User: The target is the iron-sulfur cluster carrier protein from Gammaproteobacteria.

Target sequence: MTIDNRSAFLVAVGDLVEPLTGRTLSQLSAQIELNNNAVTITVGSFNQEFKDQLTGLVERLVAQYGLGDIAITILTRVPDYLVDESRENLSKVKSIIAVASGKGGVGKSATAANLALALAHDGAAVGLLDADIYGPSVPIMLGVEGATPASPDGKVMAPVAAHGIVCNSLGFIIDSDKAAVWRGPMASGALQQLINDTQWPELDYLVIDMPPGTGDIQLTLAQKVPVSAALVITTPQNLALSDARRGVDMFNQVNIPVCGVVENMSFYSCEQCGHINHIFGKEGGDLLAKETGVPLLARLPLEPSIRSDADSGNPSVAADPSKPVSQLYIELARKVGAFVWSRHQAATDNVPIIEIQ

Starting minibinder: PSLRIILLRRQFRRQVNELLDEFEEEFDELEEEFEGELDDDDSREEEEELQEELMENFFEQFMEIRYEFLLEEEEILEEE

Modelled complex:
């Protein structure tokens, strides 16, 4: 085994392409270490399918360059977007993903919960913050309704554990009837306090289920919370698409990258024959994606089991990860993770060095 | 859950609702105080700072009530 073969091997590994971004491992700044008995590759997102593919590709390269029996290890380290965050409870979170919609009734909260569970399914440490003050649903969906978050020191809340993630919600504090009469400054103030006072453990991702709409509450949260990426949930209906465009525009105003759009209730699959029916139209999400320049990351079905699983406290990804709708959430989570990884490297590469006299 | 736990949880909820009512009144009074002032940057910043203080005080008092509730709940569960 020669030094030239080892160097050529490292270059060849660096040239392997991550399929969701279309970028090489070198372009994504993946860490590649080769010693006598092992190659270790550190990637920036959790994706078991990519790990398996990458392992196979690296095995072929080991054989091609004659390196003998080399152990292959693939590790994940999610980029730390919050390295400069001064808020102690929030500084333990690497990336914050806002899940937003232009209006209520589009399935945003179920999508946020299943996204969080899907990220955790691939091995990430994940939190879910229910920021929907006027209709908090996370405690019900995760089966922790009636839980009271602990306060180990009387000053911060410990988040509630469920289904392999941690969560918090204004629904643990404020009855929905009381919250419904709160004006914008009260609502946004309460959500900011909840975000700051939750004692998050070390998390790869914190998913925030934003309040629906694009009013002052949403804009204030988007300005005050160090959101790494936003995901906009919509349906094919024209009114929902118009409201979703306002959501994309809001994040653009505050310089938060929108990783994509999810078109929920996009189709119905007939149980008898498998025929796909686009009850609310077919191309609305594609049109929104074209007009905003933001990709359509997923089309999710109108499927009663999504709601019934969530209403029972056991969302679809937790209930059965192998069923088709759960796999759609897992695929979505992998795309979001890949975006977060790729976007962070691009931002880091372009930061100018400014010398202060 | 036992009758003791059910009654304790009702008391906790009542205490939180009383705290919320007090907070809402203080917040409304603060907003009324600033309605008669000039709508400039200094007045808006002062109002926001006082609103943040009210919200922080509410959460501190909520945490105290909740801590006492959790301690008493634990005692009852150990006896049962």
């Amino acid at each position: 085994m020669t030094i030239d073969n080892r160097s050529a091997f490292l270059v060849a590994v660096g040239d392997l392409v991550e399929p969701l971004t279309g970028r090489t491992l070198s372009q994504l700044s993946a860490q590649i270490e080769l010693n006598n008995n092992a190659v270790t590759i550190t990637v920036g997102s959790f994706n078991q399918e990519f790990k398996d593919q990458l392992t196979g590709l690296v095995e072929r390269l080991v054989a091609q360059y004659g390196l003998g029996d080399i152990a292959i290890t693939i590790l994940t380290r999610v980029p730390d977007y919050l390295v400069d965050e001064s808020r102690e409870n929030l500084s333990k979170v690497k990336s914050i993903i806002a899940v937003a919609s232009g209006k209520g009734g589009v399935g945003k909260s179920a999508t946020a919960a299943n996204l969080a569970l899907a990220l955790a399914h691939d091995g990430a440490a994940v939190g879910l913050l229910d920021a929907d003050i006027y209709g908090p649903s996370v405690p019900i969906m995760l089966g922790v309704e009636g839980a009271t978050p602990a306060s180990p020191d009387g000053k911060v809340m410990a988040p509630v554990a469920a289904h392999g993630i941690v969560c918090n919600s204004l629904g643990f504090i404020i009855d929905s009837d009381k919250a419904a009469v709160w004006r914008g400054p009260m609502a946004s103030g309460a959500l900011q306090q909840l975000i700051n006072d939750t004692q998050w453990p070390e998390l790869d991702y914190l998913v925030i289920d934003m309040p629906p709409g694009t009013g002052d509450i949403q804009l204030t949260l988007a300005q005050k919370v160090p959101v790494s990426a936003a995901l906009v949930i919509t349906t094919p209906q024209n009114l929902a698409l118009s409201d979703a465009r306002r959501g994309v525009d809001m994040f653009n105003q505050v310089n938060i990258p929108v990783c994509g759009v999810v078109e929920n209730m996009s189709f119905y699959s007939c149980e008898q024959c498998g025929h796909i029916n686009h009850i609310f139209g077919k191309e609305g999400g594609d049109l929104l994606a074209k007009e905003t320049g933001v990709p359509l990351l997923a089309r999710l079905p109108l499927e009663p089991s999504i709601r019934s699983d969530a209403d029972s406290g056991n969302p679809s990804v937790a209930a059965d990860p192998s069923k088709p709708v759960s796999q759609l959430y897992i695929e979505l989570a992998r795309k979001v993770g890949a975006f977060v990884w790729s976007r962070h490297q691009a931002a880091t590469d372009n930061v100018p060095i400014i010398e202060i006299q | 859950p036992s009758l003791r736990i059910i009654l304790l949880r009702r008391q906790f909820r009542r205490q939180v609702n009383e705290l919320l009512d007090e907070f809402e009144e203080e917040f409304d009074e603060l907003e009324e105080e600033f309605e008669g002032e000039l709508d400039d940057d200094d007045s808006r910043e002062e109002e926001e700072e006082l609103q943040e203080e009210l919200m922080e005080n509410f959460f501190e008092q909520f945490m105290e009530i909740r801590y006492e509730f959790l301690l008493e709940e634990e005692e009852i569960l150990e006896e049962e």

Reply: All structures and binding outcomes here are model predictions, with no experimental measurement behind them.

User: What does F23W+F27M+E56N do to the binder?

Reply: It is expected to hurt badly. The binder's F23 and F27 originally cover the target's W182, P185 and M186, while E56 grazes Q193. The mutant cannot be placed reliably, so the cause is unclear, and the starting design remains the running best.

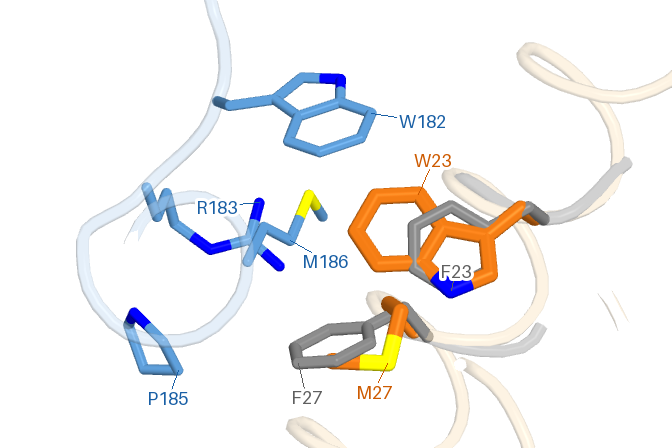
F23W and F27M overlaid on the earlier pose near target W182, P185 and M186, with old side chains gray, new ones orange and target residues blue. These views use one predicted model apiece and draw its polar contacts as dashes; the text follows the consensus of the predictions, so the two can differ.

User: What about R13Y+D28N+L70I?

Reply: This is expected to hurt, and is dropped. Position 13 makes no lasting contact either way, and I70 keeps the contact with target T148. Neutral N28 gives up the salt bridge to target R183, a plausible cause, though the binder's L20 also leaves I174.

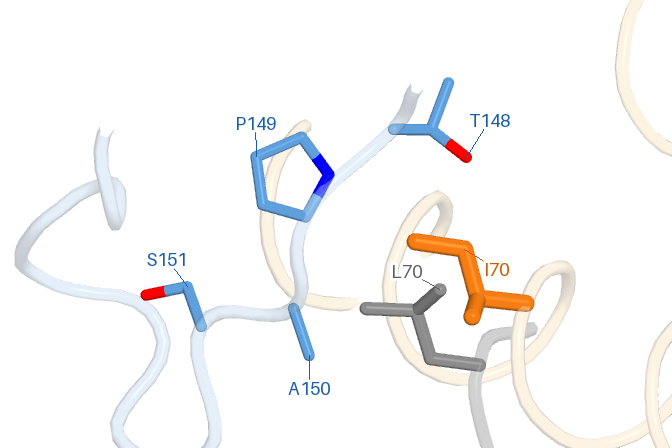
L70I beside target T148 and P149.

User: And V16A+L20D+M63L?

Reply: Expect this to hurt severely, with no dependable pose. V16 only brushed target I173, but L20 lay against I174, K178 and W182, and M63 against V156 and M157. Putting a charge in that largely nonpolar pocket at position 20 may be costly.

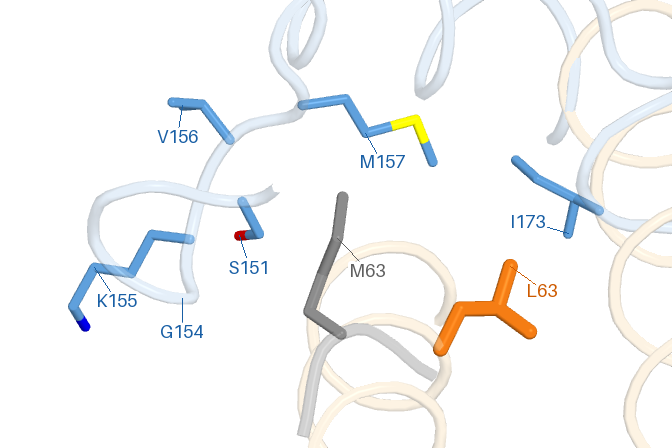
M63L overlaid on the earlier pose near target V156 and M157.

User: How does L20G+F23E+F59Y fare?

Reply: It too is expected to hurt greatly, and its placement is uncertain. Both L20 and F23 touched target W182, while F59 rested on I173, A190 and Q193. Each site loses nonpolar character, so the damage could be shared.

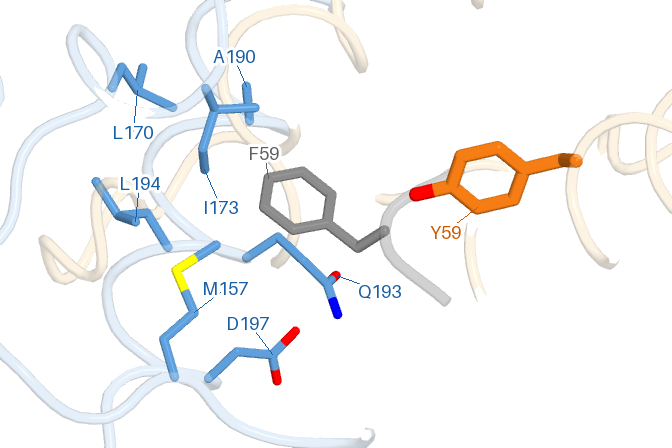
F59Y overlaid on the earlier pose near target I173, A190 and Q193.

User: What happens with F27Q+R66W?

Reply: It is expected to make little difference, so the running best stands. Q27 leaves target P185 but keeps M186 and hydrogen-bonds to the V181 backbone. W66 retains the contact with T148 and the backbone bond to P149, losing the one to A150. Gains and losses may cancel.

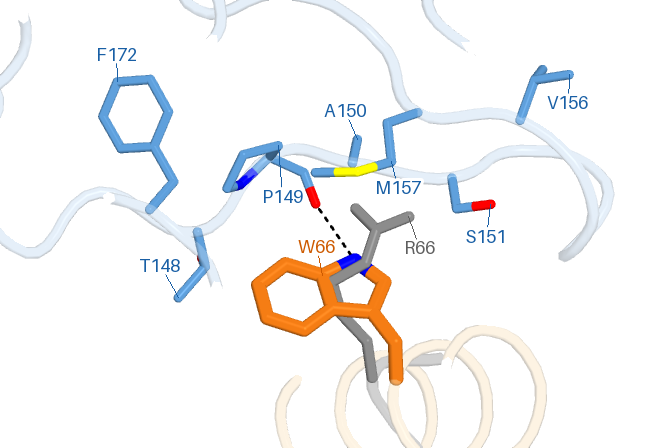
R66W beside target T148, P149 and A150.

User: And R13Y+F59Q+M63Y?

Reply: That combination is expected to hurt a great deal, leaving no trustworthy pose. R13 had no regular partner. Glutamine may cover target I173 and A190 less well than F59 did, and a rigid tyrosine may fit poorly where M63 met V156 and M157.

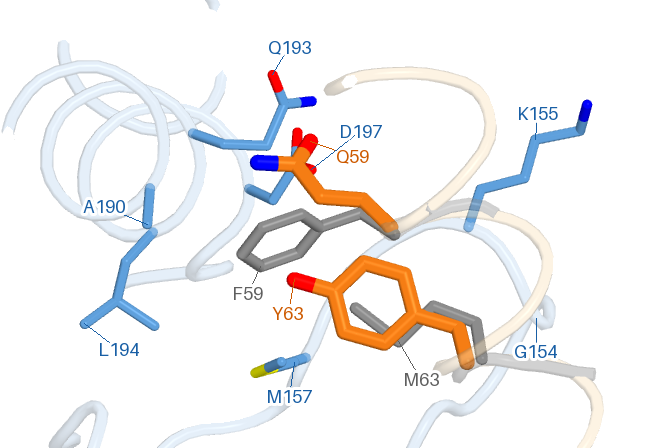
M63Y and F59Q overlaid on the earlier pose near target M157, A190 and Q193.

User: What does E31R+E56D do?

Reply: The pair is expected to hurt. E56 hardly reached the target, whereas E31 formed a salt bridge with its R183. An arginine there could repel R183, though the mutant's pose is too uncertain to show it.

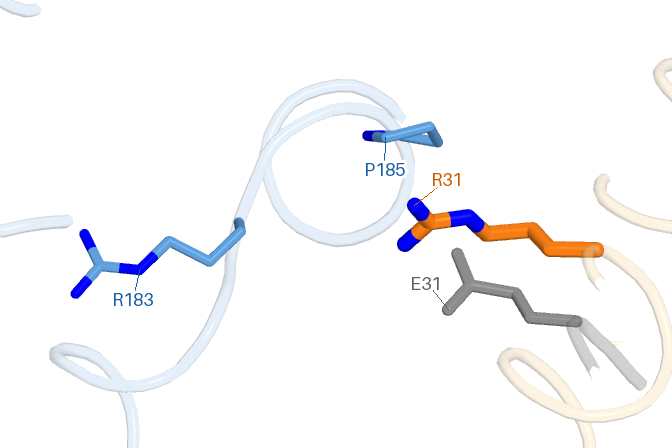
E31R near target R183 and P185.

User: How about F27H+E31A?

Reply: This one is also expected to hurt. H27 keeps target M186 but loses P185, and A31 cannot pair with R183. New salt bridges from the binder's R13 to D175 and E24 to R183 apparently do not compensate.

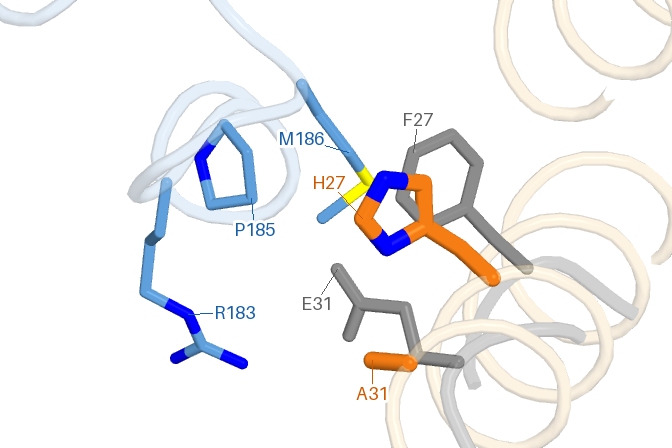
F27H and E31A beside target R183, P185 and M186.

User: And R13H+E31Y?

Reply: Expect it to hurt, with the binder's position unresolved. R13 had no stable contact to lose, so removing the acid that paired with target R183 is the likelier explanation.

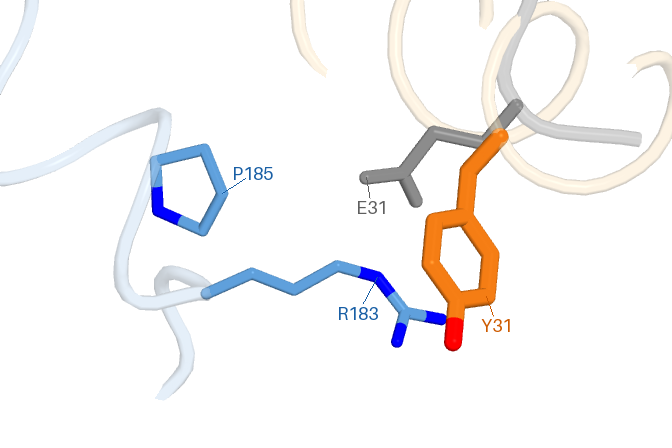
E31Y near target R183 and P185.

User: What comes of L20D+E31K?

Reply: These substitutions are expected to hurt heavily, and no reliable pose emerges. Aspartate replaces the leucine against target I174 and W182, while lysine reverses the charge facing R183. Either could be responsible, and the starting design is still the running best.

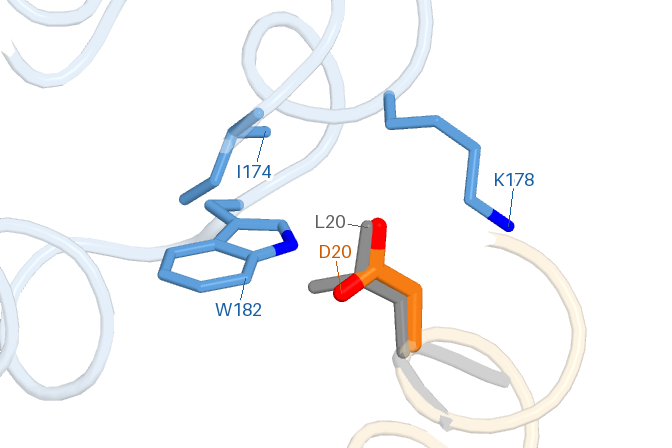
L20D overlaid on the earlier pose near target I174, K178 and W182.

User: What about E24V+L70Y?

Reply: It is expected to help greatly, and becomes the running best. V24 gives up a salt bridge to target K178 and a hydrogen bond to W182, only skimming V181, R183 and M186. Y70 loses the contact with T148. Elsewhere, the binder's R13 pairs with D175, L20 shifts from W182 to V181, and M55 reaches W182 as F23 leaves it. The substituted residues' contacts do not explain the gain, which may come from the helices settling differently.

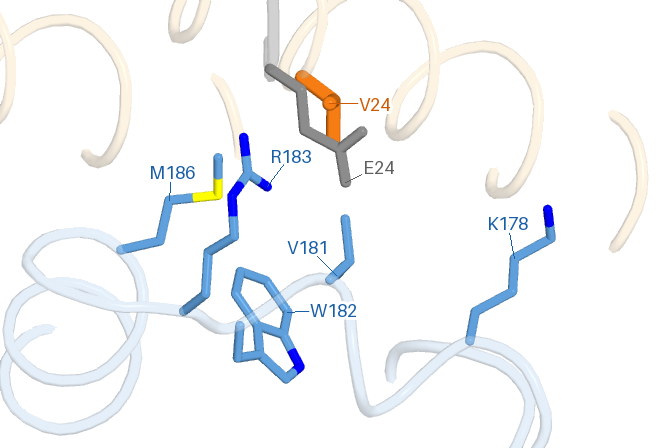
E24V among target K178, V181, W182, R183 and M186.

User: From there, what does M63H+R66K do?

Reply: It is expected to hurt sharply, and is set aside. M63 now touches target G154 through M157, plus D197. H63 keeps those contacts and adds hydrogen bonds to D197 and the K155 backbone, while K66 preserves the backbone bond to P149. Burying a polar ring may cost more than its bonds repay. The binder's M55 also loses W182, and F59 loses M157.

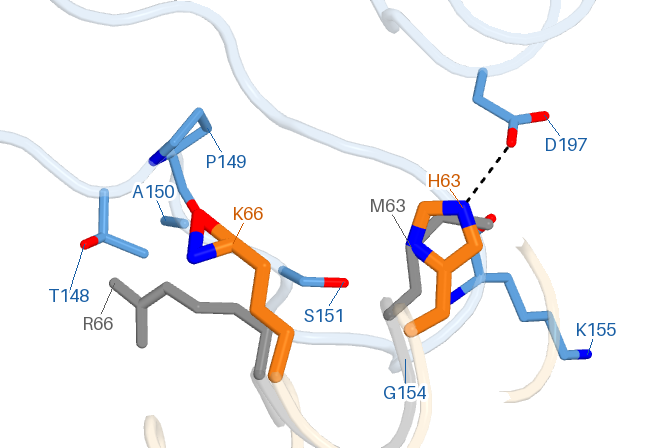
M63H and R66K beside target P149, K155 and D197.

User: And F12G+F27L+R66Y?

Reply: This mutant is expected to hurt substantially and cannot be positioned with confidence. F12 and R66 both touched target T148, and F27 covered P185 and M186. Glycine removes a side chain and may loosen the first helix, but the three effects cannot be separated.

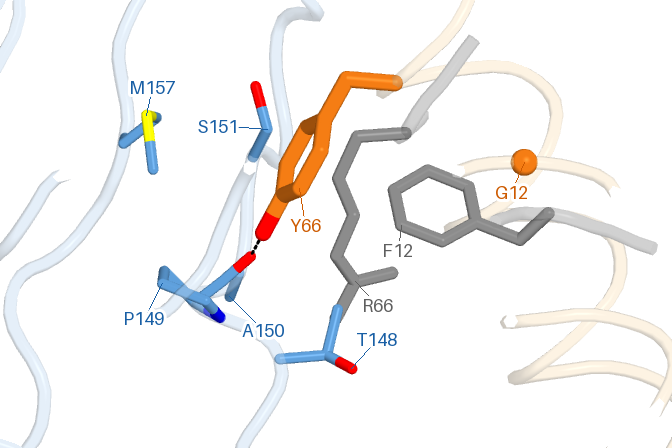
R66Y and F12G near target T148, P149 and A150.

User: How does L20A+F23L+Y70E fare?

Reply: The trio is expected to help, and is carried forward as the running best. A20 only brushes target I174 and K178, and the binder's F58 now meets I174. L23 touches both W182 and M186, where F23 reached only M186. E70, unlike the unengaged tyrosine, lies against A150 and S151 and hydrogen-bonds to the S151 backbone. Smaller side chains may allow a closer fit, though no single substitution can be credited.

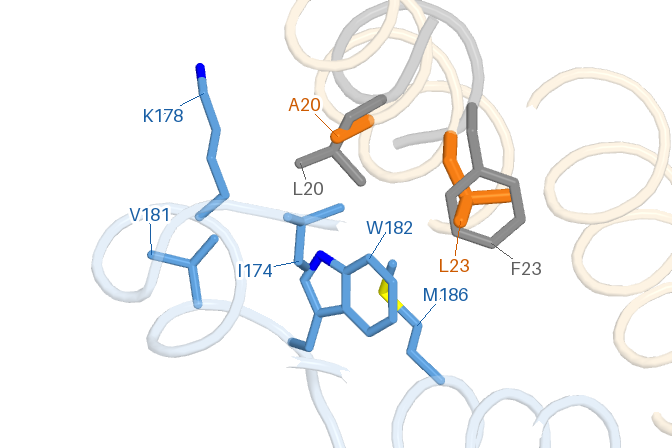
L20A and F23L beside target I174, K178, W182 and M186.

User: What happens with F27W+Q61R?

Reply: It is expected to leave binding about the same, and is not kept. W27 covers target P185 and M186 as phenylalanine did, and position 61 stays clear of the target. The larger ring finds no new partner, while the binder's V24 loses M186 and Q51 loses P185.

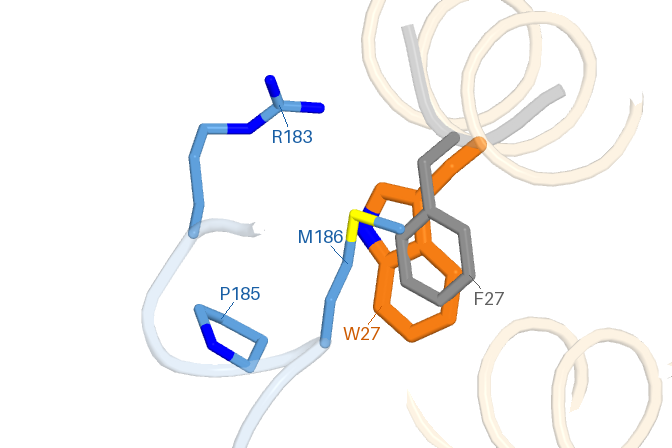
F27W beside target P185 and M186.

User: And F12L+N17L?

Reply: That is expected to hurt. L12 has only slight contact with target T148, where F12 rested firmly. L17 still touches K178 but cannot make asparagine's hydrogen bond to D175. The binder's R13 also loses its backbone bond to I173, so weaker anchoring of the first helix is a reasonable explanation.

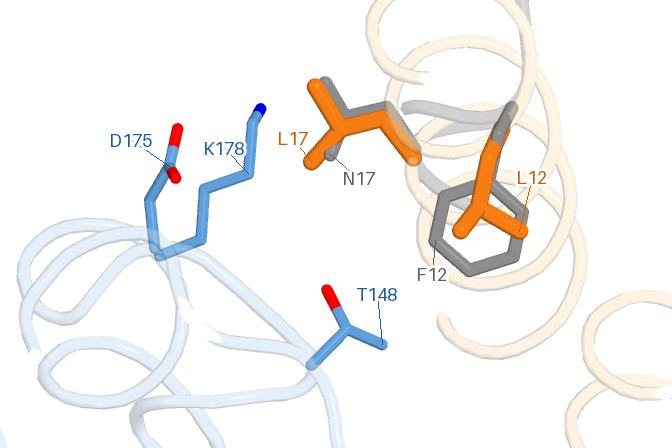
N17L and F12L beside target T148, D175 and K178.

User: Which design is best overall, and what does this target want?

Reply: The best carries L20A+F23L+E24V+L70E. It has a confidently modelled interface and is predicted to bind far better than the start.

Final sequence: PSLRIILLRRQFRRQVNELADELVEEFDELEEEFEGELDDDDSREEEEELQEELMENFFEQFMEIRYEFELEEEEILEEE

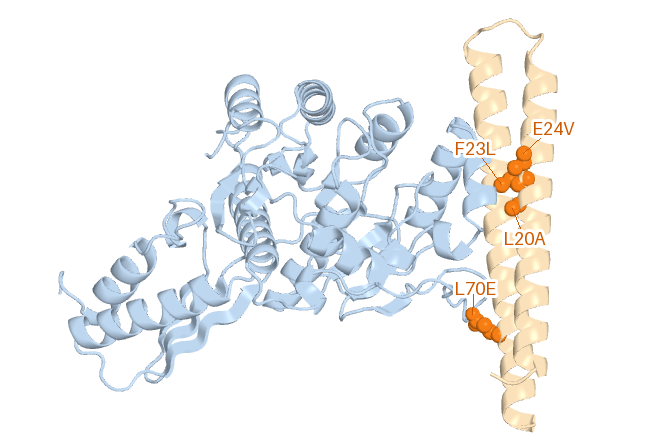
The final complex, with the target pale blue, the binder pale orange and side chains differing from the start as orange spheres.

The predictions favor a nonpolar core, although every mutant changes several positions, so individual preferences are inferred. The binder's L23, V24, F27 and M55 gather around target M186, with W182 and P185 alongside. F58, F59, F62 and M63 cover the surface around M157, I173 and I174. Alanine suffices at 20, and 27 can accept tryptophan or glutamine.

Around that core, they favor matched polar groups: binder acids at 28 and 31 for target R183, an acid at 21 for K178, and N17 for D175. The binder's R66 and E70 bond to the backbone of the target's T148 to S151 loop, with F12 resting against T148.

They disfavor mutants that remove the acids facing R183, put aspartate or glycine at 20, make 59 more polar or replace M63. Extra hydrogen bonds alone do not ensure better predicted binding.